# Binding a sheet edge on a jacalin-type lectin domain

The edge of a β-sheet poses a mixed chemical problem. Its backbone needs precisely aligned hydrogen-bond partners, while the side chains nearby range from greasy to charged. An 81-residue minibinder faced such a site on a jacalin-type lectin domain-containing protein from Flavobacteriales. All structures and binding effects described here were computed, and none was tested experimentally.

Target sequence: MNHYIIKSIGGGGGSLFDMSTVQSVGIHAGKYVDQIIINGVTHGGGGGDNDGTLILEDDEFVERIDYRAGKYIDYIKFTTNKNRSIAGGGRGGSENTIDGKLIAISGQSGEYVDSLNFLLETN

Starting binder: MEKEYPVGASLVTSPEGKEILNELFGDLDDLPDEEALKVMKEKKKIFKEKAKTVPEEKKEVYEDLEEFAKDAIKQLEEALK

The two are predicted to dock like this:
Amino acid sequence: MNHYIIKSIGGGGGSLFDMSTVQSVGIHAGKYVDQIIINGVTHGGGGGDNDGTLILEDDEFVERIDYRAGKYIDYIKFTTNKNRSIAGGGRGGSENTIDGKLIAISGQSGEYVDSLNFLLETN
Amino acid sequence: MEKEYPVGASLVTSPEGKEILNELFGDLDDLPDEEALKVMKEKKKIFKEKAKTVPEEKKEVYEDLEEFAKDAIKQLEEALK
Repeated sequence: MNHYIIKSIGGGGGSLFDMSTVQSVGIHAGKYVDQIIINGVTHGGGGGDNDGTLILEDDEFVERIDYRAGKYIDYIKFTTNKNRSIAGGGRGGSENTIDGKLIAISGQSGEYVDSLNFLLETN
Repeated sequence: MEKEYPVGASLVTSPEGKEILNELFGDLDDLPDEEALKVMKEKKKIFKEKAKTVPEEKKEVYEDLEEFAKDAIKQLEEALK
């Protein structure tokens, strides 16, 4: 049974970047998530430490997202069905969890990642 | 803040559906809520009429777009209370 939702998090600033399916995701972050790198395309500013890149294998998908957000995305963690993960960011805000198969991401960004929209397949 | 939108399957699988959905998110993200509400109401009307007039193979896309707009209107109206 295929149910889809979009879950939107974060604030209203920055400039829109179009929704893309996810084959890889990278993070640069410090106090906030400075960049999200989707399929090698960077969104955000030049700050933060490089927290790496998660390249999804065949039959692999992100199934859990943990986040903290307010005006910006403070923290994000992507966890796959193969129990691999990538995470970055600070401790601002309260931690929340999204469950679902991540299909695609869009958002808004400027000096940081301001907001993210997740297209998810759920049961 | 945190928002959730049900999305019909045709908007995930159709290139036309994906493109229009992306435009709707642009409006939701970029516009003040009062203006976004006006836009969503106008688009809902267009999608409803298109669902009646497009070829059968496109009908589900416009039905799913109308439903997305309906949910967005509901959330915007609640936010504006």

In the starting model, binder K3, Y5 and V7 paired their backbones with target S8, I6 and Y4. The binder's first helix rested against target Y4 and L119, and its second reached target I6, D18, M19, Q108 and N117. Each candidate carried swaps in the binder and was compared with the parent sequence, meaning the best design up to that point.

## 1. Y5→L

Y5→L, in the binder's pairing strand, had a strongly negative predicted effect. Tyrosine had made a backbone hydrogen bond to target I6, but the leucine candidate could not be placed reliably. Leucine offers the same backbone groups, so the ring may have helped hold the strand in position.

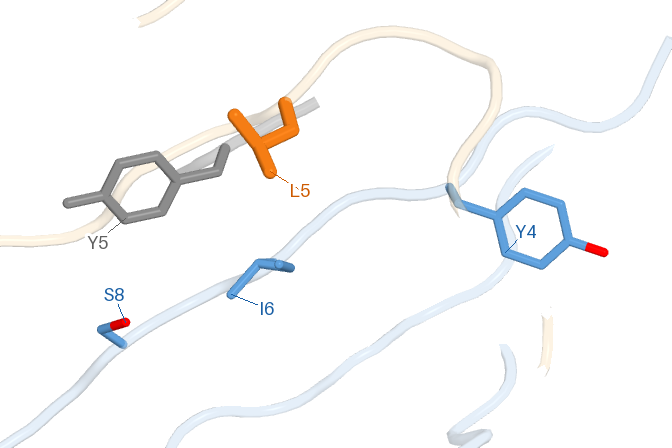
Y5→L is shown near target Y4, I6 and S8, with the old side chain gray, the new one orange and target residues blue. Only one of the repeated predictions is pictured each time, with dashes for its possible hydrogen bonds; the text goes by what most predictions agree on, which may be fewer bonds.

## 2. E4→V and V7→Y

Together, E4→V and V7→Y were predicted to diminish binding sharply. In the strand, binder E4 had formed a salt bridge with target K7, while binder V7, in the following loop, had nestled against target Y4, I5 and I6. No dependable arrangement emerged, and the loss could not be assigned to either swap.

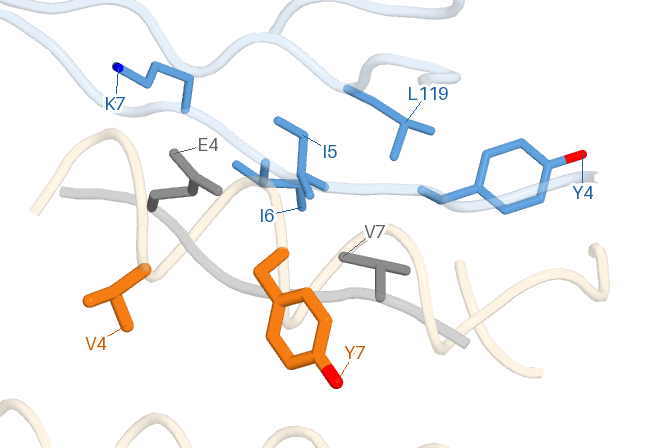
E4→V and V7→Y are overlaid on the earlier pose beside target Y4, I5, I6, K7 and L119.

## 3. V7→W

The predicted effect of V7→W alone was strongly negative. Valine had combined backbone pairing to target Y4 with close side-chain packing, whereas tryptophan left the binder's placement uncertain. The indole was probably too bulky, which would also fit the preceding tyrosine candidate.

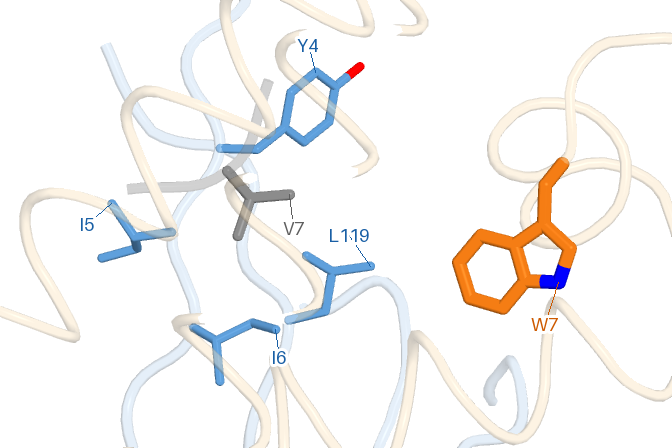
V7→W is overlaid on the earlier pose beside target Y4, I5, I6 and L119.

## 4. E4→M and K18→M

E4→M with K18→M was predicted to boost binding greatly. Binder M4 kept the contact with target I5 but gave up the salt bridge to target K7. In the second helix, where K18 had lacked a steady partner, M18 reached target L119, and binder N22 also settled against target M19. Flexible nonpolar side chains plausibly suited these greasy spots, though their separate contributions were unresolved. Both swaps entered the parent sequence.

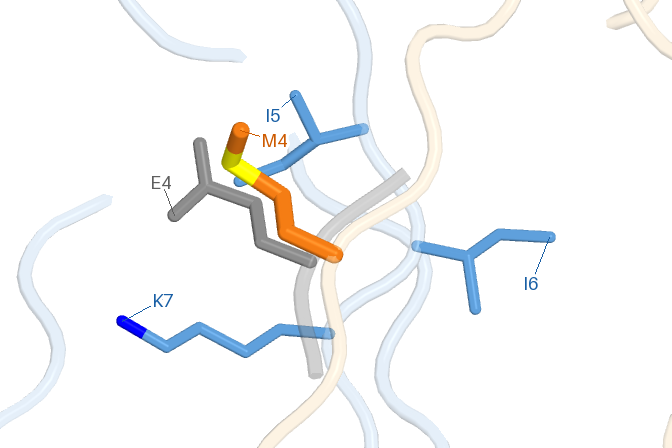
E4→M is shown with target I5, I6 and K7.

## 5. M4→E and L21→I

Combining M4→E with L21→I gave a large negative predicted effect. Glutamate regained its salt bridge to target K7, and binder residue 21 only grazed target I6 in either form. Elsewhere some contacts formed, but hydrogen bonds to target M19 and N117 disappeared, as did binder Y5's packing against target I6. The salt bridge evidently could not carry this pair, although either swap might have caused the decline.

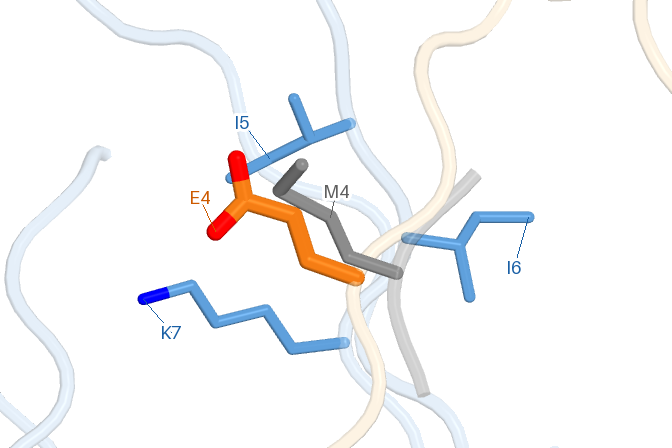
M4→E is shown with target I5, I6 and K7.

## 6. D30→S

For D30→S, in the second helix, the predicted effect was positive. Aspartate in the parent sequence and the new serine both lay against target L16, so the contacts did not explain the gain. Removing a charge beside a nonpolar residue may have helped. The swap was carried forward.

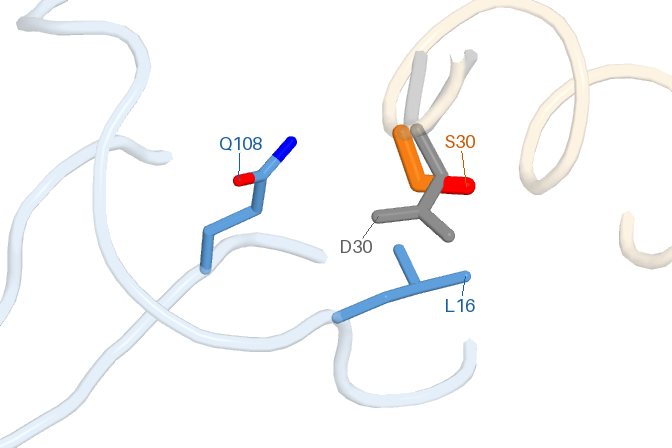
D30→S appears beside target L16 and Q108.

## 7. F25→E

F25→E left predicted binding about the same and was not retained. Like phenylalanine, glutamate reached from the second helix to target I6 and N117, and it added hydrogen bonds to target S106 and N117. Those bonds may have merely repaid the cost of partly withdrawing a carboxylate from water.

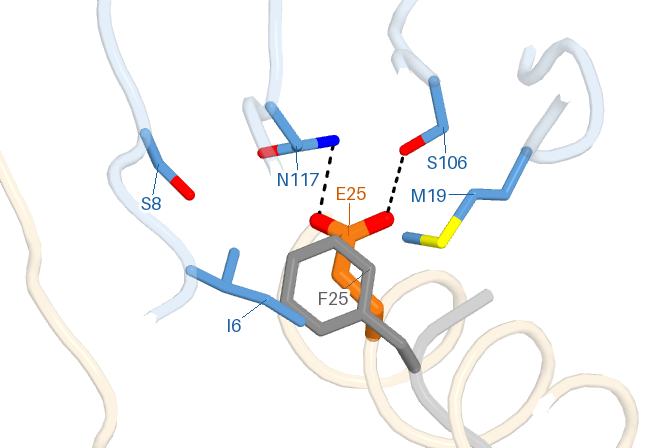
F25→E appears among target I6, S8, M19, S106 and N117.

## 8. K3→L

The strand swap K3→L was predicted to diminish binding substantially. The backbone bond to target S8 survived, while binder Y5 lost its packing against target I6 and binder D29 gained contact with target L16. The strand may have shifted subtly, but the contacts hardly accounted for so large a loss.

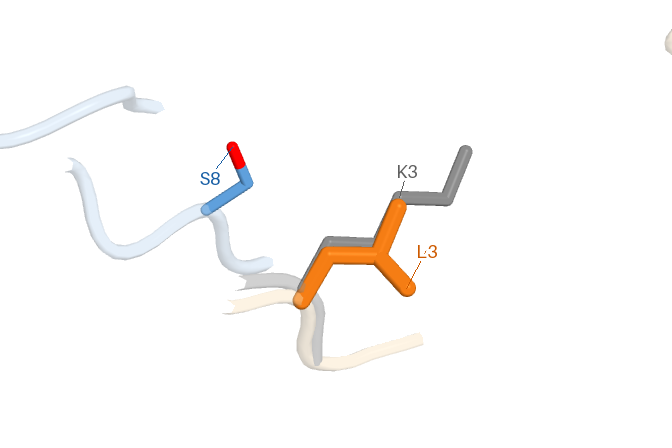
K3→L is shown next to target S8.

## 9. P6→L

A strongly negative predicted effect followed P6→L. Both residues only brushed target Y4 and I5. Farther away, binder D29 traded a hydrogen bond to target Q108 for packing, and binder S30 left target L16. Proline restricts backbone rotation, so it may have mattered by shaping the pairing strand.

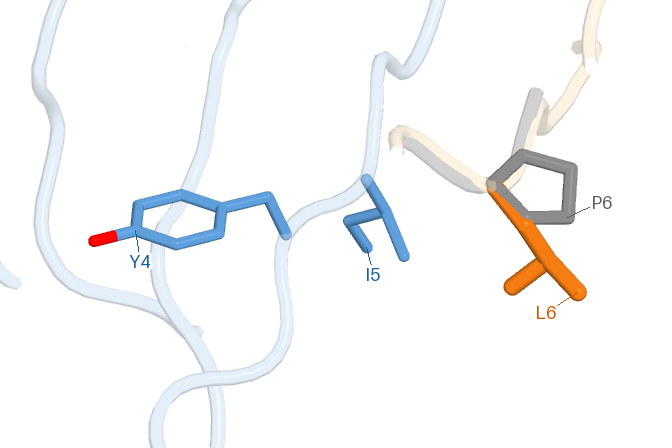
P6→L is shown next to target Y4 and I5.

## 10. F25→L

F25→L was predicted to boost binding and joined the parent sequence. Leucine preserved the packing against target I6 and N117. Nearby, binder N22 gained hydrogen bonds to target S106 and the F17 backbone, while losing its bond to the target M19 backbone and its packing against target D18. The smaller hydrophobic side chain may have let the helix seat more comfortably.

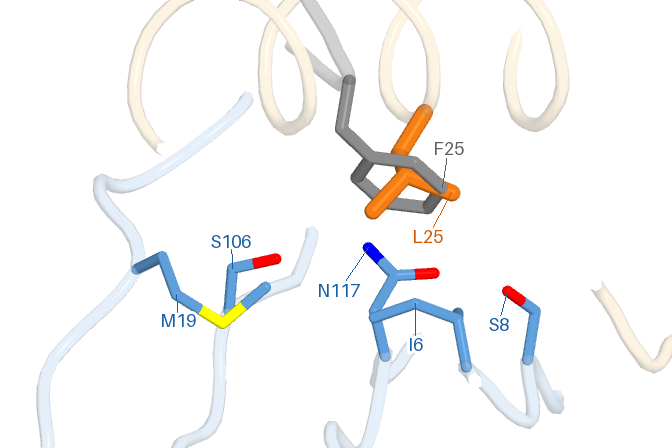
F25→L appears among target I6, S8, M19, S106 and N117.

## 11. E2→D and E23→Y

The pair E2→D and E23→Y was predicted to be roughly neutral and was not kept. Near the binder's N-terminus, aspartate retained a hydrogen bond to target Y67 but lost glutamate's packing and its salt bridge to target K7. In the second helix, tyrosine made fuller contact with target L16. The changes could have cancelled, or each could have mattered little.

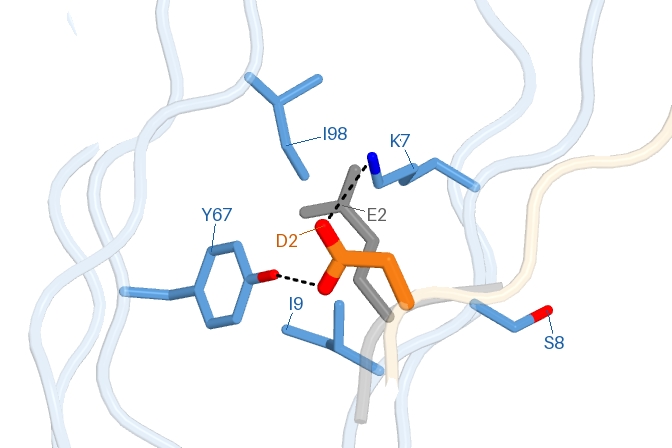
E2→D is shown with target K7, S8, I9, Y67 and I98.

## 12. E2→D

On its own, E2→D made little difference to predicted binding. The shorter acid still touched and hydrogen-bonded to target Y67, but no longer reached target K7 or I9. This suggested that the salt bridge was dispensable and that binder Y23 had had little to compensate for. The parent sequence kept E2.

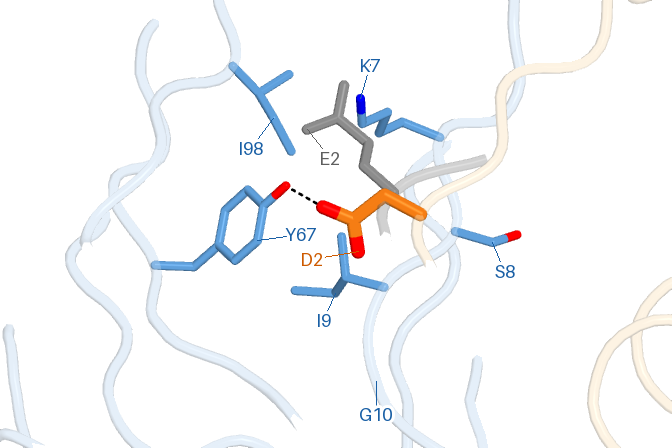
E2→D appears near target K7, I9, G10 and Y67.

## 13. N22→W and G26→Y

N22→W and G26→Y, a turn apart in the second helix, were predicted to diminish binding severely. Tryptophan spread across target L16 through M19 and S106, bonding to target D18 in place of asparagine's hydrogen bonds to target F17 and S106. Tyrosine leaned on target L16, which glycine had scarcely reached. Meanwhile, binder E2 lost contact with target I9, and binder V12 with target L119. The added bulk may have displaced the binder, though neither swap was tested alone.

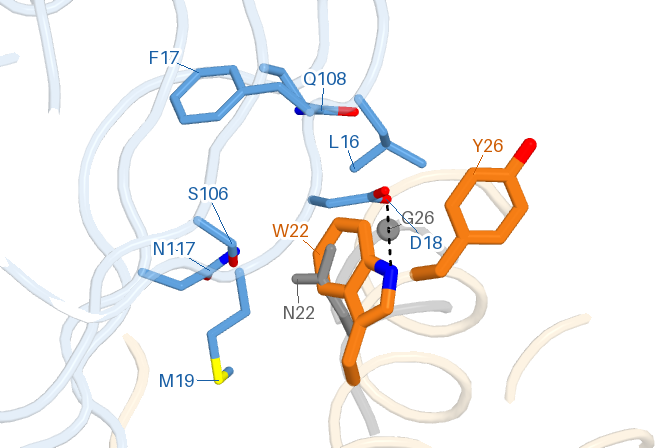
N22→W and G26→Y are shown with target L16 through M19, S106, Q108 and N117.

## 14. A9→L

Predicted binding was essentially unchanged by A9→L, in the first helix. Both side chains rested on target Y4, and leucine's extra carbons found no new partner. Alanine stayed.

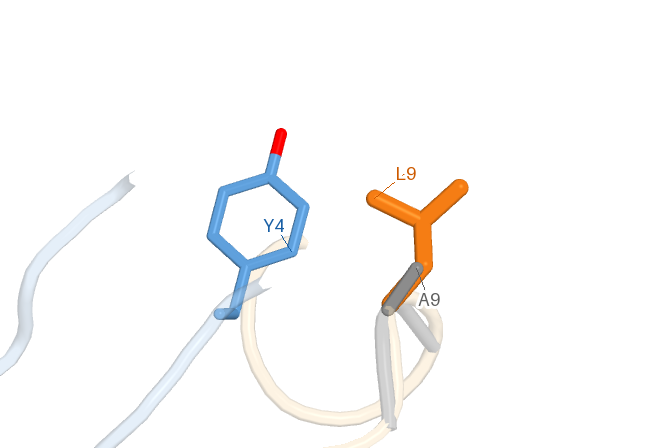
A9→L is shown beside target Y4.

## 15. L25→G

L25→G had a negative predicted effect. Glycine gave up leucine's contacts with target I6 and N117, and binder N22 exchanged its hydrogen bonds to target F17 and S106 for one to target D18. Binder L21 picked up contact with target I6, apparently without making up the deficit. Lost packing and glycine's weak preference for helices could both have contributed.

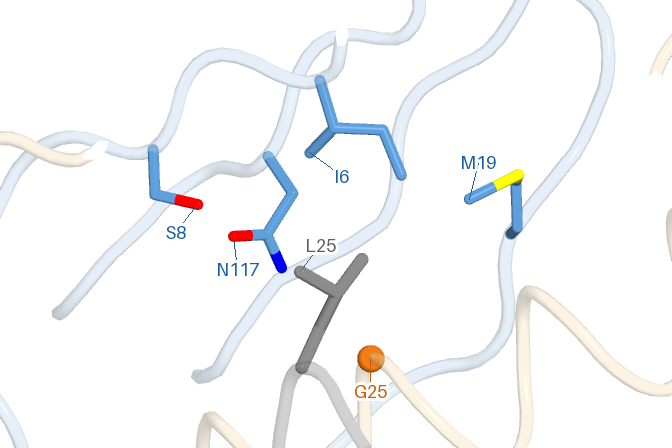
L25→G appears among target I6, S8, M19 and N117.

## 16. E23→D

With E23→D, the predicted effect was about neutral. Either acid only skimmed target L16 from the second helix, consistent with a peripheral position. The parent sequence remained as it was.

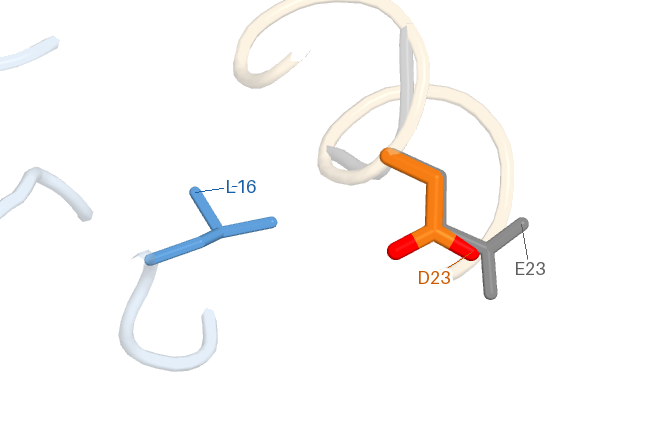
E23→D is shown beside target L16.

## The resulting design and the target's preferences

Candidate 10 was the best overall. It carried E4→M, K18→M, F25→L and D30→S, and its predicted binding was far better than the starting binder's, with a confidently modeled interface.

Final binder: MEKMYPVGASLVTSPEGMEILNELLGDLDSLPDEEALKVMKEKKKIFKEKAKTVPEEKKEVYEDLEEFAKDAIKQLEEALK

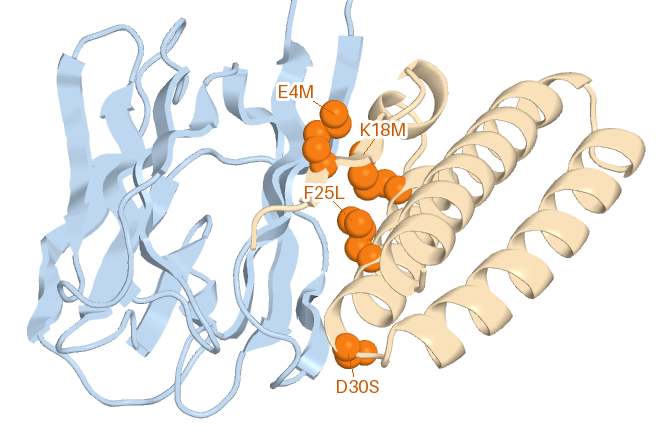
The whole final complex is shown with the target pale blue, the binder pale orange and side chains that differ from the start as orange spheres.

The predictions favored a binder strand paired through K3, Y5 and V7 with target S8, I6 and Y4. Along it they preferred lysine at 3, tyrosine at 5, proline at 6 and a compact valine at 7. Methionines at binder positions 4 and 18 were favored as a pair, the first lying against target I5 and K7 and the second against target M19 and L119.

In the binder's second helix, the favored combination was a hydrogen-bonding asparagine at 22 alongside glycine at 26, a medium-sized hydrophobe at 25 against target I6 and N117, and a small neutral serine at 30. Binder V12 covered target Y4 and L119, and binder D29 bonded to target N117, but neither was varied. Binder positions 2, 9 and 23 tolerated the swaps tried.

The predictions disfavored leucine at binder positions 3, 5 or 6, a large aromatic at 7, glycine at 25, and bulky rings at 22 and 26 together. Extra salt bridges, hydrogen bonds or packing did not by themselves ensure better predicted binding.